# Substitutions in a nanobody against a GNAT acetyltransferase domain protein

The starting design is a nanobody (VHH) modelled against an acetyltransferase (GNAT) domain-containing protein from Actinomycetes. All structures and binding outcomes here are computed, not measured. Residues are numbered sequentially along each chain, not by an antibody scheme.

Target sequence: MTLLEVRPLTARDHSAVAAVLSNDNGYAERVLGRPSRLQDVDELMASRPPGTSADQKPSLGLWVDNDLVGVAELMSDFPELGTNYLGVLQIRADCQGQGLARAFHDQIAATFQEARRWRLTVVDTNSDVQGFWERMGYEQTGESRPWNSGSGVEHSVFVMERDAE

Starting design: QVQLVESGGGLVQAGDSLRLSCAASGLTFKDYIMGWFRQAPGREREFVASINRSGRTKYGTDSVKGRFAISRDNAKNTMYLQMNSLKPEDTAVYYCAALPVDGPRFSYYYWGQGTQVTVSS

Computed backbone of the complex, before any changes:
């Protein structure tokens, strides 16, 4: 029996999170213009927009039989009241193609039911994932924005939203 | 292509007021959360104030709350920080920041170059 568990990341998970972020099938190169690094763990677990509180920013892990296979970062009531924003949802590359991203997202949505809307973006260099989010019920809003990675690489991001109803 | 340019800093005496401005270009200003940060010598950069797209404001510490007021003028693509009752501990480089409300990470901002505020006792 395979046991799936979604729970908050803690400081004890730092090495496991680093392993997930580095096992990324080129995601960091495409989106950040560089490989993943240890500082990305700290950013995922601690960074938040100014004027938000720490309890608005859960950082979550997906465990399969006690093995950390995925990480997620979200903000409640961001950018506006009633919207939950999904900043990161990443499955370790050697675990992809098994429905784990869907399972992870479904448990997150079930846990954070107070939102009226879910919002995320697709980075231009990672556009292949758009179909996945459409199958999850997300639709393009038509909005796009420039987004600069910490390494100075600039991208366009395309906004997708899903009503909670 | 995004530029944030601060102005209005200078040398003042304790008790004085200053108004900082941040002029933005290369972005759709009304769609951004805008903020002020400051950095004193030897200290980490600290959050001062933010204003979201609907005009809701947040302030970093009790020491600035009630003395400082952030505002935005979307027609002029400009954000302001009114600083009243200035104290020597307010001495810092003040930075304008724009946070895209969209993106895969919450840690990436556009930053201005900073403007020096010095408050003498």
């Amino acid at each position: 029996m395979t046991l799936l568990e979604v729970r908050p990341l803690t400081a004890r998970d730092h090495s496991a999170v680093a392993a997930v972020l580095s096992n990324d099938n080129g995601y960091a190169e495409r989106v950040l213009g560089r490989p993943s690094r240890l500082q990305d763990v700290d950013e995922l677990m601690a960074s938040r927009p100014p004027g938000t509180s720490a309890d608005q920013k859960p950082s979550l892990g997906l465990w399969v039989d006690n093995d950390l296979v995925g990480v997620a970062e979200l903000m409640s009531d961001f950018p506006e009241l009633g919207t939950n924003y999904l900043g990161v949802l990443q499955i370790r590359a050697d675990c992809q193609g098994q429905g784990l991203a869907r399972a992870f997202h479904d448990q997150i949505a079930a846990t954070f039911q107070e939102a009226r809307r879910w919002r995320l973006t697709v980075v231009d260099t990672n556009s292949d994932v758009q179909g996945f989010w459409e199958r999850m019920g997300y639709e393009q809003t038509g909005e796009s924005r420039p987004w600069n990675s910490g390494s100075g690489v600039e991208h366009s991001v395309f906004v997708m939203e899903r009503d909670a109803e | 292509q995004v530029q944030l340019v601060e102005s209005g800093g200078g040398l003042v005496q304790a008790g004085d007021s200053l108004r900082l401005s941040c002029a933005a270009s290369g972005l759709t200003f009304k769609d951004y959360i805008m903020g002020w940060f400051r950095q004193a010598p030897g200290r980490e950069r600290e959050f001062v104030a933010s204003i979201n797209r609907s005009g809701r404001t947040k302030y970093g510490t009790d020491s600035v709350k009630g003395r400082f007021a952030i505002s935005r003028d979307n027609a002029k693509n400009t954000m302001y920080l009114q600083m009243n009752s200035l104290k020597p501990e307010d001495t810092a480089v003040y930075y304008c920041a724009a946070l895209p409300v969209d993106g895969p990470r919450f840690s990436y901002y556009y930053w201005g170059q900073g403007t020096q505020v010095t408050v003498s006792s």

The binder makes most of its contacts through CDR3. Its Asp102 forms salt bridges with target Arg119 and Arg145, its Phe106 nestles among target Arg48, Pro49, Glu73, Met75, Phe78 and Tyr85, and several neighbours gather around target Trp147. CDR1, CDR2 and the framework add contacts around this loop.

## Lys58 to Asn

With Lys58 changed to Asn in CDR2, predicted affinity increases over the starting design. Both side chains rest against target Gly51, and binder Tyr110 gains a contact with target Glu154, but the local contacts offer no clear explanation. Asn58 is carried forward.

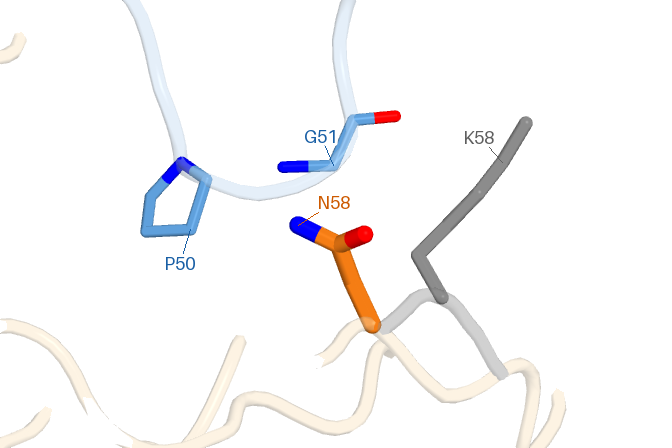
Lys58 to Asn beside target Pro50 and Gly51, with the old side chain gray, the new one orange and target residues blue. The close-ups each come from a single predicted structure, whose polar contacts are dashed; a bond that most other predictions lack is treated as absent in the text.

## Asp102 to Asn and Ser107 to Asn

In this CDR3 variant, the predicted interaction is greatly weakened relative to the best design so far. Asp102 had paired with target Arg119 and Arg145, and Ser107 had hydrogen-bonded to target Glu43. The variant yields no reliable bound structure, so its contacts cannot be read. Neither substitution is kept.

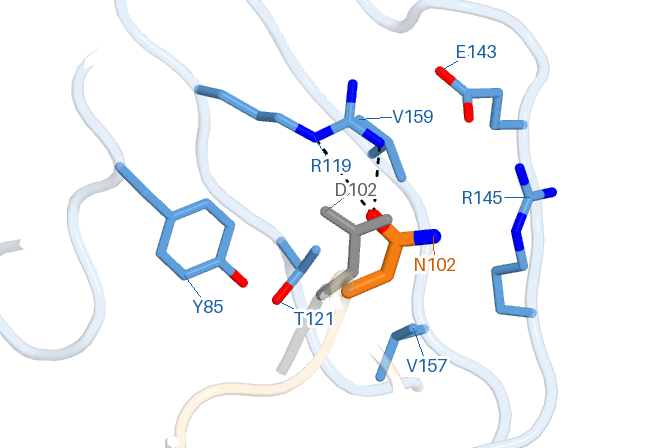
Asp102 to Asn, with target Arg119, Thr121, Glu143 and Arg145 nearby.

## Asp102 to Asn

With this substitution alone, the modelled interaction suffers badly, and again the binder has no dependable placement. Asn is about the size of Asp but neutral, so the likely cause is lost charge pairing with the two target arginines. This change suffices for a large drop without Asn107. Asp102 stays.

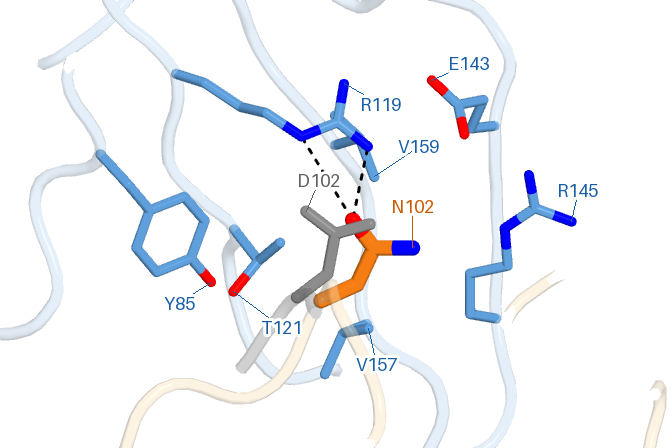
Asp102 to Asn near target Tyr85, Arg119 and Arg145.

## Arg53 to Gly and Arg56 to Asn

This CDR2 pair is predicted to be favorable. Arg53 had touched target Pro79 and formed a salt bridge with Glu80, but also sat near the like-charged Arg119. Gly53 makes no consistent contact, nor does either residue at position 56. Removing positive charge near an arginine-bearing surface may outweigh the lost bridge, though neither substitution can be credited alone. Both are carried forward.

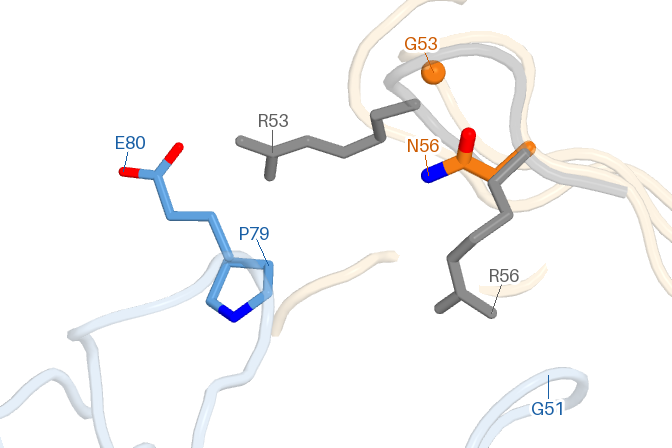
Arg53 to Gly and Arg56 to Asn, with target Gly51, Pro79 and Glu80.

## Leu99 to Trp and Asp102 to His

For this variant, predicted binding deteriorates. In CDR3, the larger Trp99 extends Leu's contact with target Pro49 to Arg48 and Pro50. His102, however, only leans on target Arg145, and both salt bridges disappear. The missing negative charge is a plausible cause, while the effect of Trp99 remains unresolved. Both are set aside.

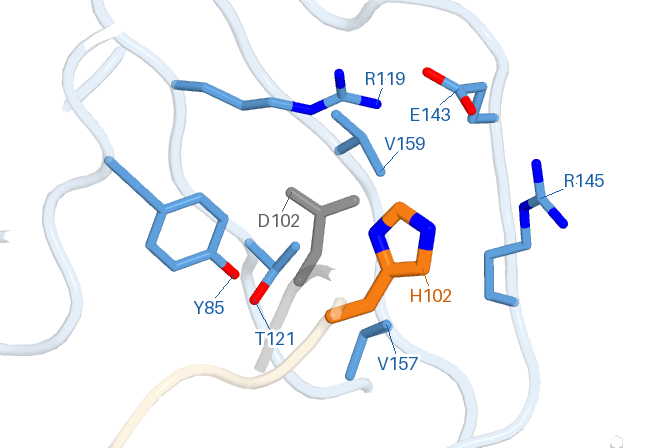
Asp102 to His among target Tyr85, Arg119, Thr121 and Arg145.

## Asp102 to Asn, with Gly53 and Asn56 in place

On the current background, Asp102 to Asn is expected to make the nanobody bind far worse. This time the contacts can be read: Asn102 hydrogen-bonds to target Arg119, makes a backbone hydrogen bond with Thr121 and touches Val159. Neutral hydrogen bonds appear to be a poor replacement for two salt bridges. Asp102 is retained.

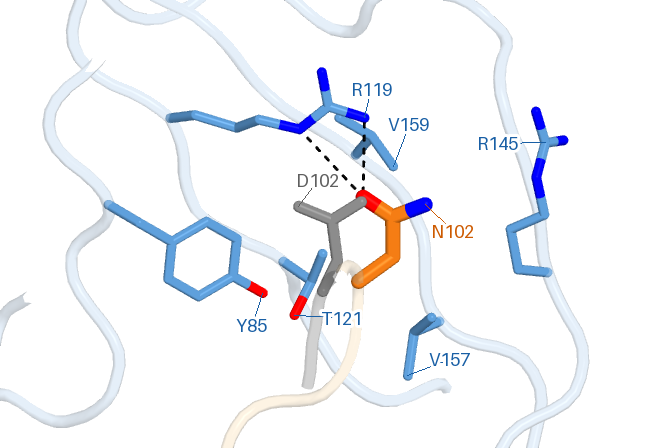
Asp102 to Asn beside target Arg119, Thr121, Arg145 and Val159.

## Tyr32 to Asn

With Asn replacing Tyr32 in CDR1, computed affinity decreases. In the best design so far, Tyr32 hydrogen-bonds to the backbone of target Pro146. Asn is also polar but probably too short to reach, and it makes no lasting contact. Binder Tyr110 also loses packing against target Pro146 and Glu154. Tyr32 stays.

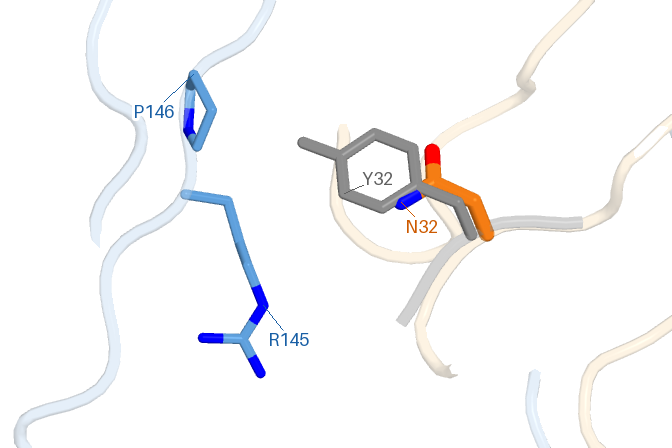
Tyr32 to Asn next to target Arg145 and Pro146.

## Ser107 to Asp

In the Asp107 variant, the modelled interaction is weakened. Ser107 hydrogen-bonds to Glu43 on a target helix. Asp still touches Glu43 and adds Ser47, but replaces that bond with two neighbouring negative charges, which probably repel. The substitution is dropped.

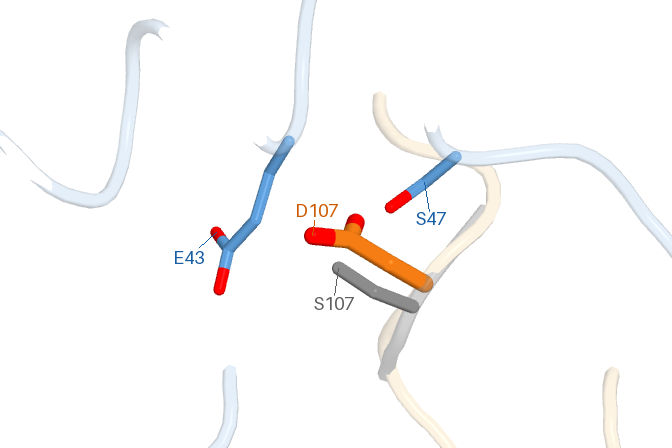
Ser107 to Asp beside target Glu43 and Ser47.

## Tyr108 to Val

The predicted interaction suffers with Val at this CDR3 position. Tyr108 lies against target Leu32, Trp147 and Ser149 and hydrogen-bonds to Arg34 and Glu43. Val keeps only the Ser149 contact, suggesting that a small aliphatic side chain lacks the reach and polar groups useful here. Val108 is not kept.

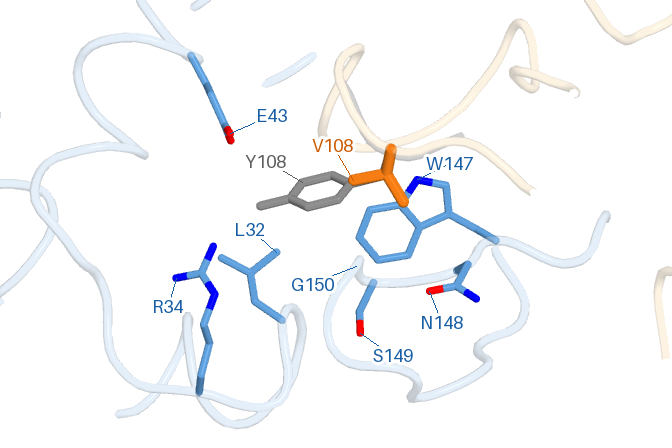
Tyr108 to Val among target Leu32, Arg34, Glu43, Trp147 and Ser149.

## Asp102 to Leu and Pro104 to Val

This pair is predicted to be strongly unfavorable. Leu102 touches target Arg145 and Val159 but cannot form salt bridges. Val104 preserves the proline's contacts with target Val123 and Trp147 and adds Val31. Lost charge at 102 fits the earlier designs, although removing proline may also loosen CDR3. Neither is adopted.

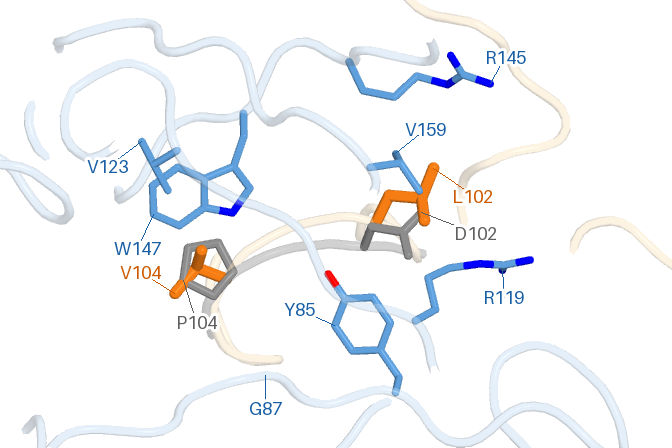
Asp102 to Leu and Pro104 to Val, with target Arg119, Val123, Arg145 and Trp147.

## Gly103 to Thr and Tyr108 to His

For this variant, predicted binding improves. Thr103 keeps glycine's backbone hydrogen bond with target Tyr85 and adds a hydrogen bond to Trp147. His108 gives up tyrosine's contacts with target Leu32, Arg34 and Glu43, but stays against Trp147 and Ser149 and bonds to the backbone of Asn148 and Ser149.

Together they seem to grip the target's Trp147 strand and the following loop more closely, though their separate contributions are unknown. Both are carried forward.

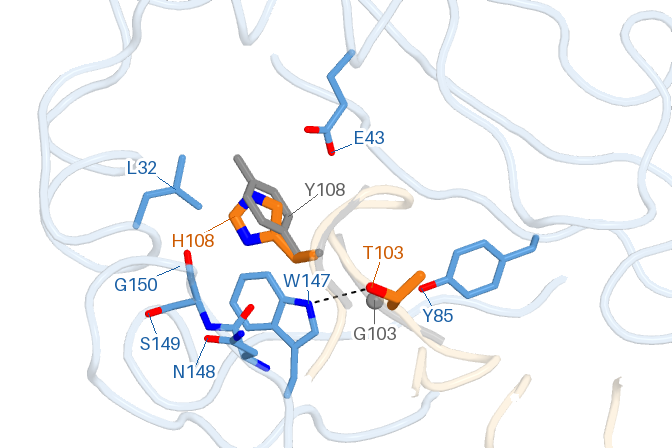
Tyr108 to His and Gly103 to Thr around target Tyr85, Trp147, Asn148 and Ser149.

## Arg105 to Leu

Arg105 to Leu is expected to make the nanobody bind worse. Both residues contact target Leu32 and Trp147, but only Arg reaches Glu43. Its length and positive charge probably suit this acidic helix, although it forms no salt bridge in the best design so far. Arg105 stays.

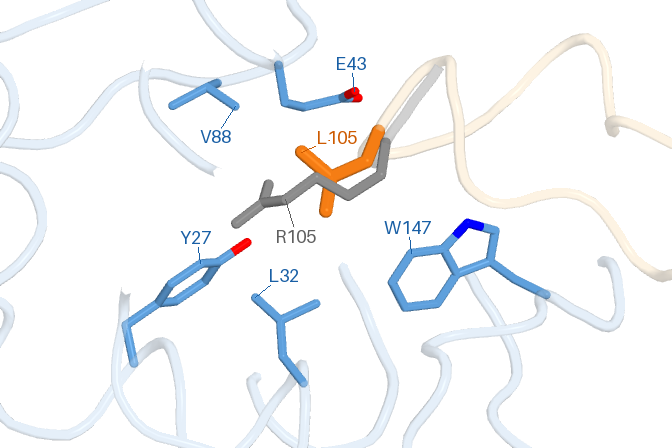
Arg105 to Leu near target Leu32, Glu43 and Trp147.

## Thr103 to Arg and Phe106 to Tyr

With these two substitutions, predicted affinity decreases sharply. Arg103 keeps the backbone bond with target Tyr85 and touches Pro49, but loses the bond to Trp147. Phe106 had occupied a pocket of target Ser47, Arg48, Pro49, Glu73, Met75 and Tyr85, whereas Tyr106 lies outside it, against Leu32 and Asp40.

The added hydroxyl may not fit, or the bulky Arg103 may displace the ring. This design cannot separate those explanations, and both substitutions are discarded.

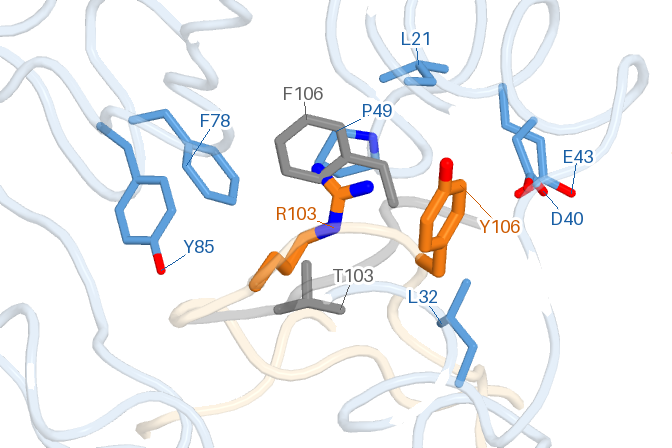
Phe106 to Tyr and Thr103 to Arg, with the old binder overlaid on the new pose, near target Leu32, Asp40, Pro49 and Tyr85.

## Tyr32 to Phe and Tyr110 to Gly

In this variant, the computed interaction is greatly weakened. Phe32 lacks the hydroxyl that bonded to target Pro146. Tyr110, in CDR3, had covered target Pro146, Trp147 and Asn148 and hydrogen-bonded to Glu154 and the Trp147 backbone. Neither replacement holds a contact, and binder His108 and Tyr109 lose their bonds to target Asn148. Both changes probably contribute, in unknown shares, and the tyrosines are retained.

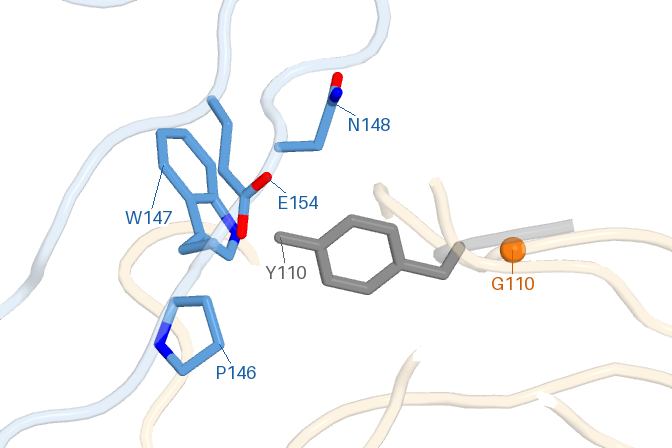
Tyr110 to Gly beside target Pro146, Trp147, Asn148 and Glu154.

## Asp102 to Glu

The modelled interaction benefits from Glu102. It preserves the salt bridges with target Arg119 and Arg145 while trading contacts with Thr121 and Val159 for Pro79 and Tyr85. It also no longer sits close to the like-charged target Glu143. The extra methylene probably lets the acid reach both arginines with less repulsion. Glu102 is carried forward.

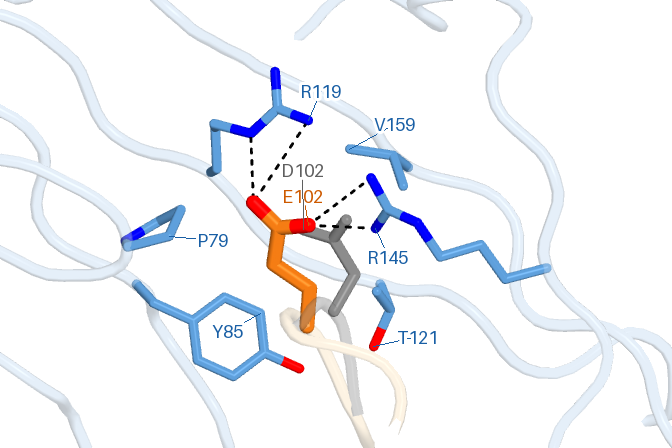
Asp102 to Glu among target Pro79, Tyr85, Arg119 and Arg145.

## The resulting design

The best design overall combines Arg53 to Gly, Arg56 to Asn, Lys58 to Asn, Asp102 to Glu, Gly103 to Thr and Tyr108 to His. It is predicted to bind far better than the starting design, with a confidently modelled interface.

Final sequence: QVQLVESGGGLVQAGDSLRLSCAASGLTFKDYIMGWFRQAPGREREFVASINGSGNTNYGTDSVKGRFAISRDNAKNTMYLQMNSLKPEDTAVYYCAALPVETPRFSHYYWGQGTQVTVSS

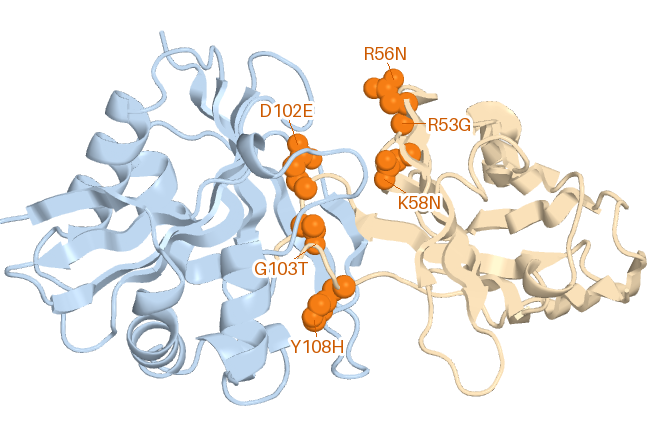
The final complex, with the target pale blue, the binder pale orange and the side chains that differ from the start as orange spheres.

## What this target wants from a binder

The predictions favor an interface carried by CDR3, most clearly with an acid at binder position 102 facing target Arg119 and Arg145. Glu does better than Asp, and every design with Asn, His or Leu there loses ground.

Along target Pro146 to Ser149, they favor side chains that combine packing with hydrogen bonding: binder Tyr32, Tyr110, and Thr103 with His108, the last two supported only as a pair. Near target Glu43, they favor a long, basic Arg105 and a small, neutral Ser107. Binder Pro104 against target Trp147 and Phe106 in the Met75 and Tyr85 pocket are worth keeping, though neither is tested alone. A less positive CDR2 also fares better.

The predictions argue against removing the charge at 102, placing an acid at 107, putting aliphatic residues at 105 or 108, and stripping away the tyrosines that hold the target around Pro146.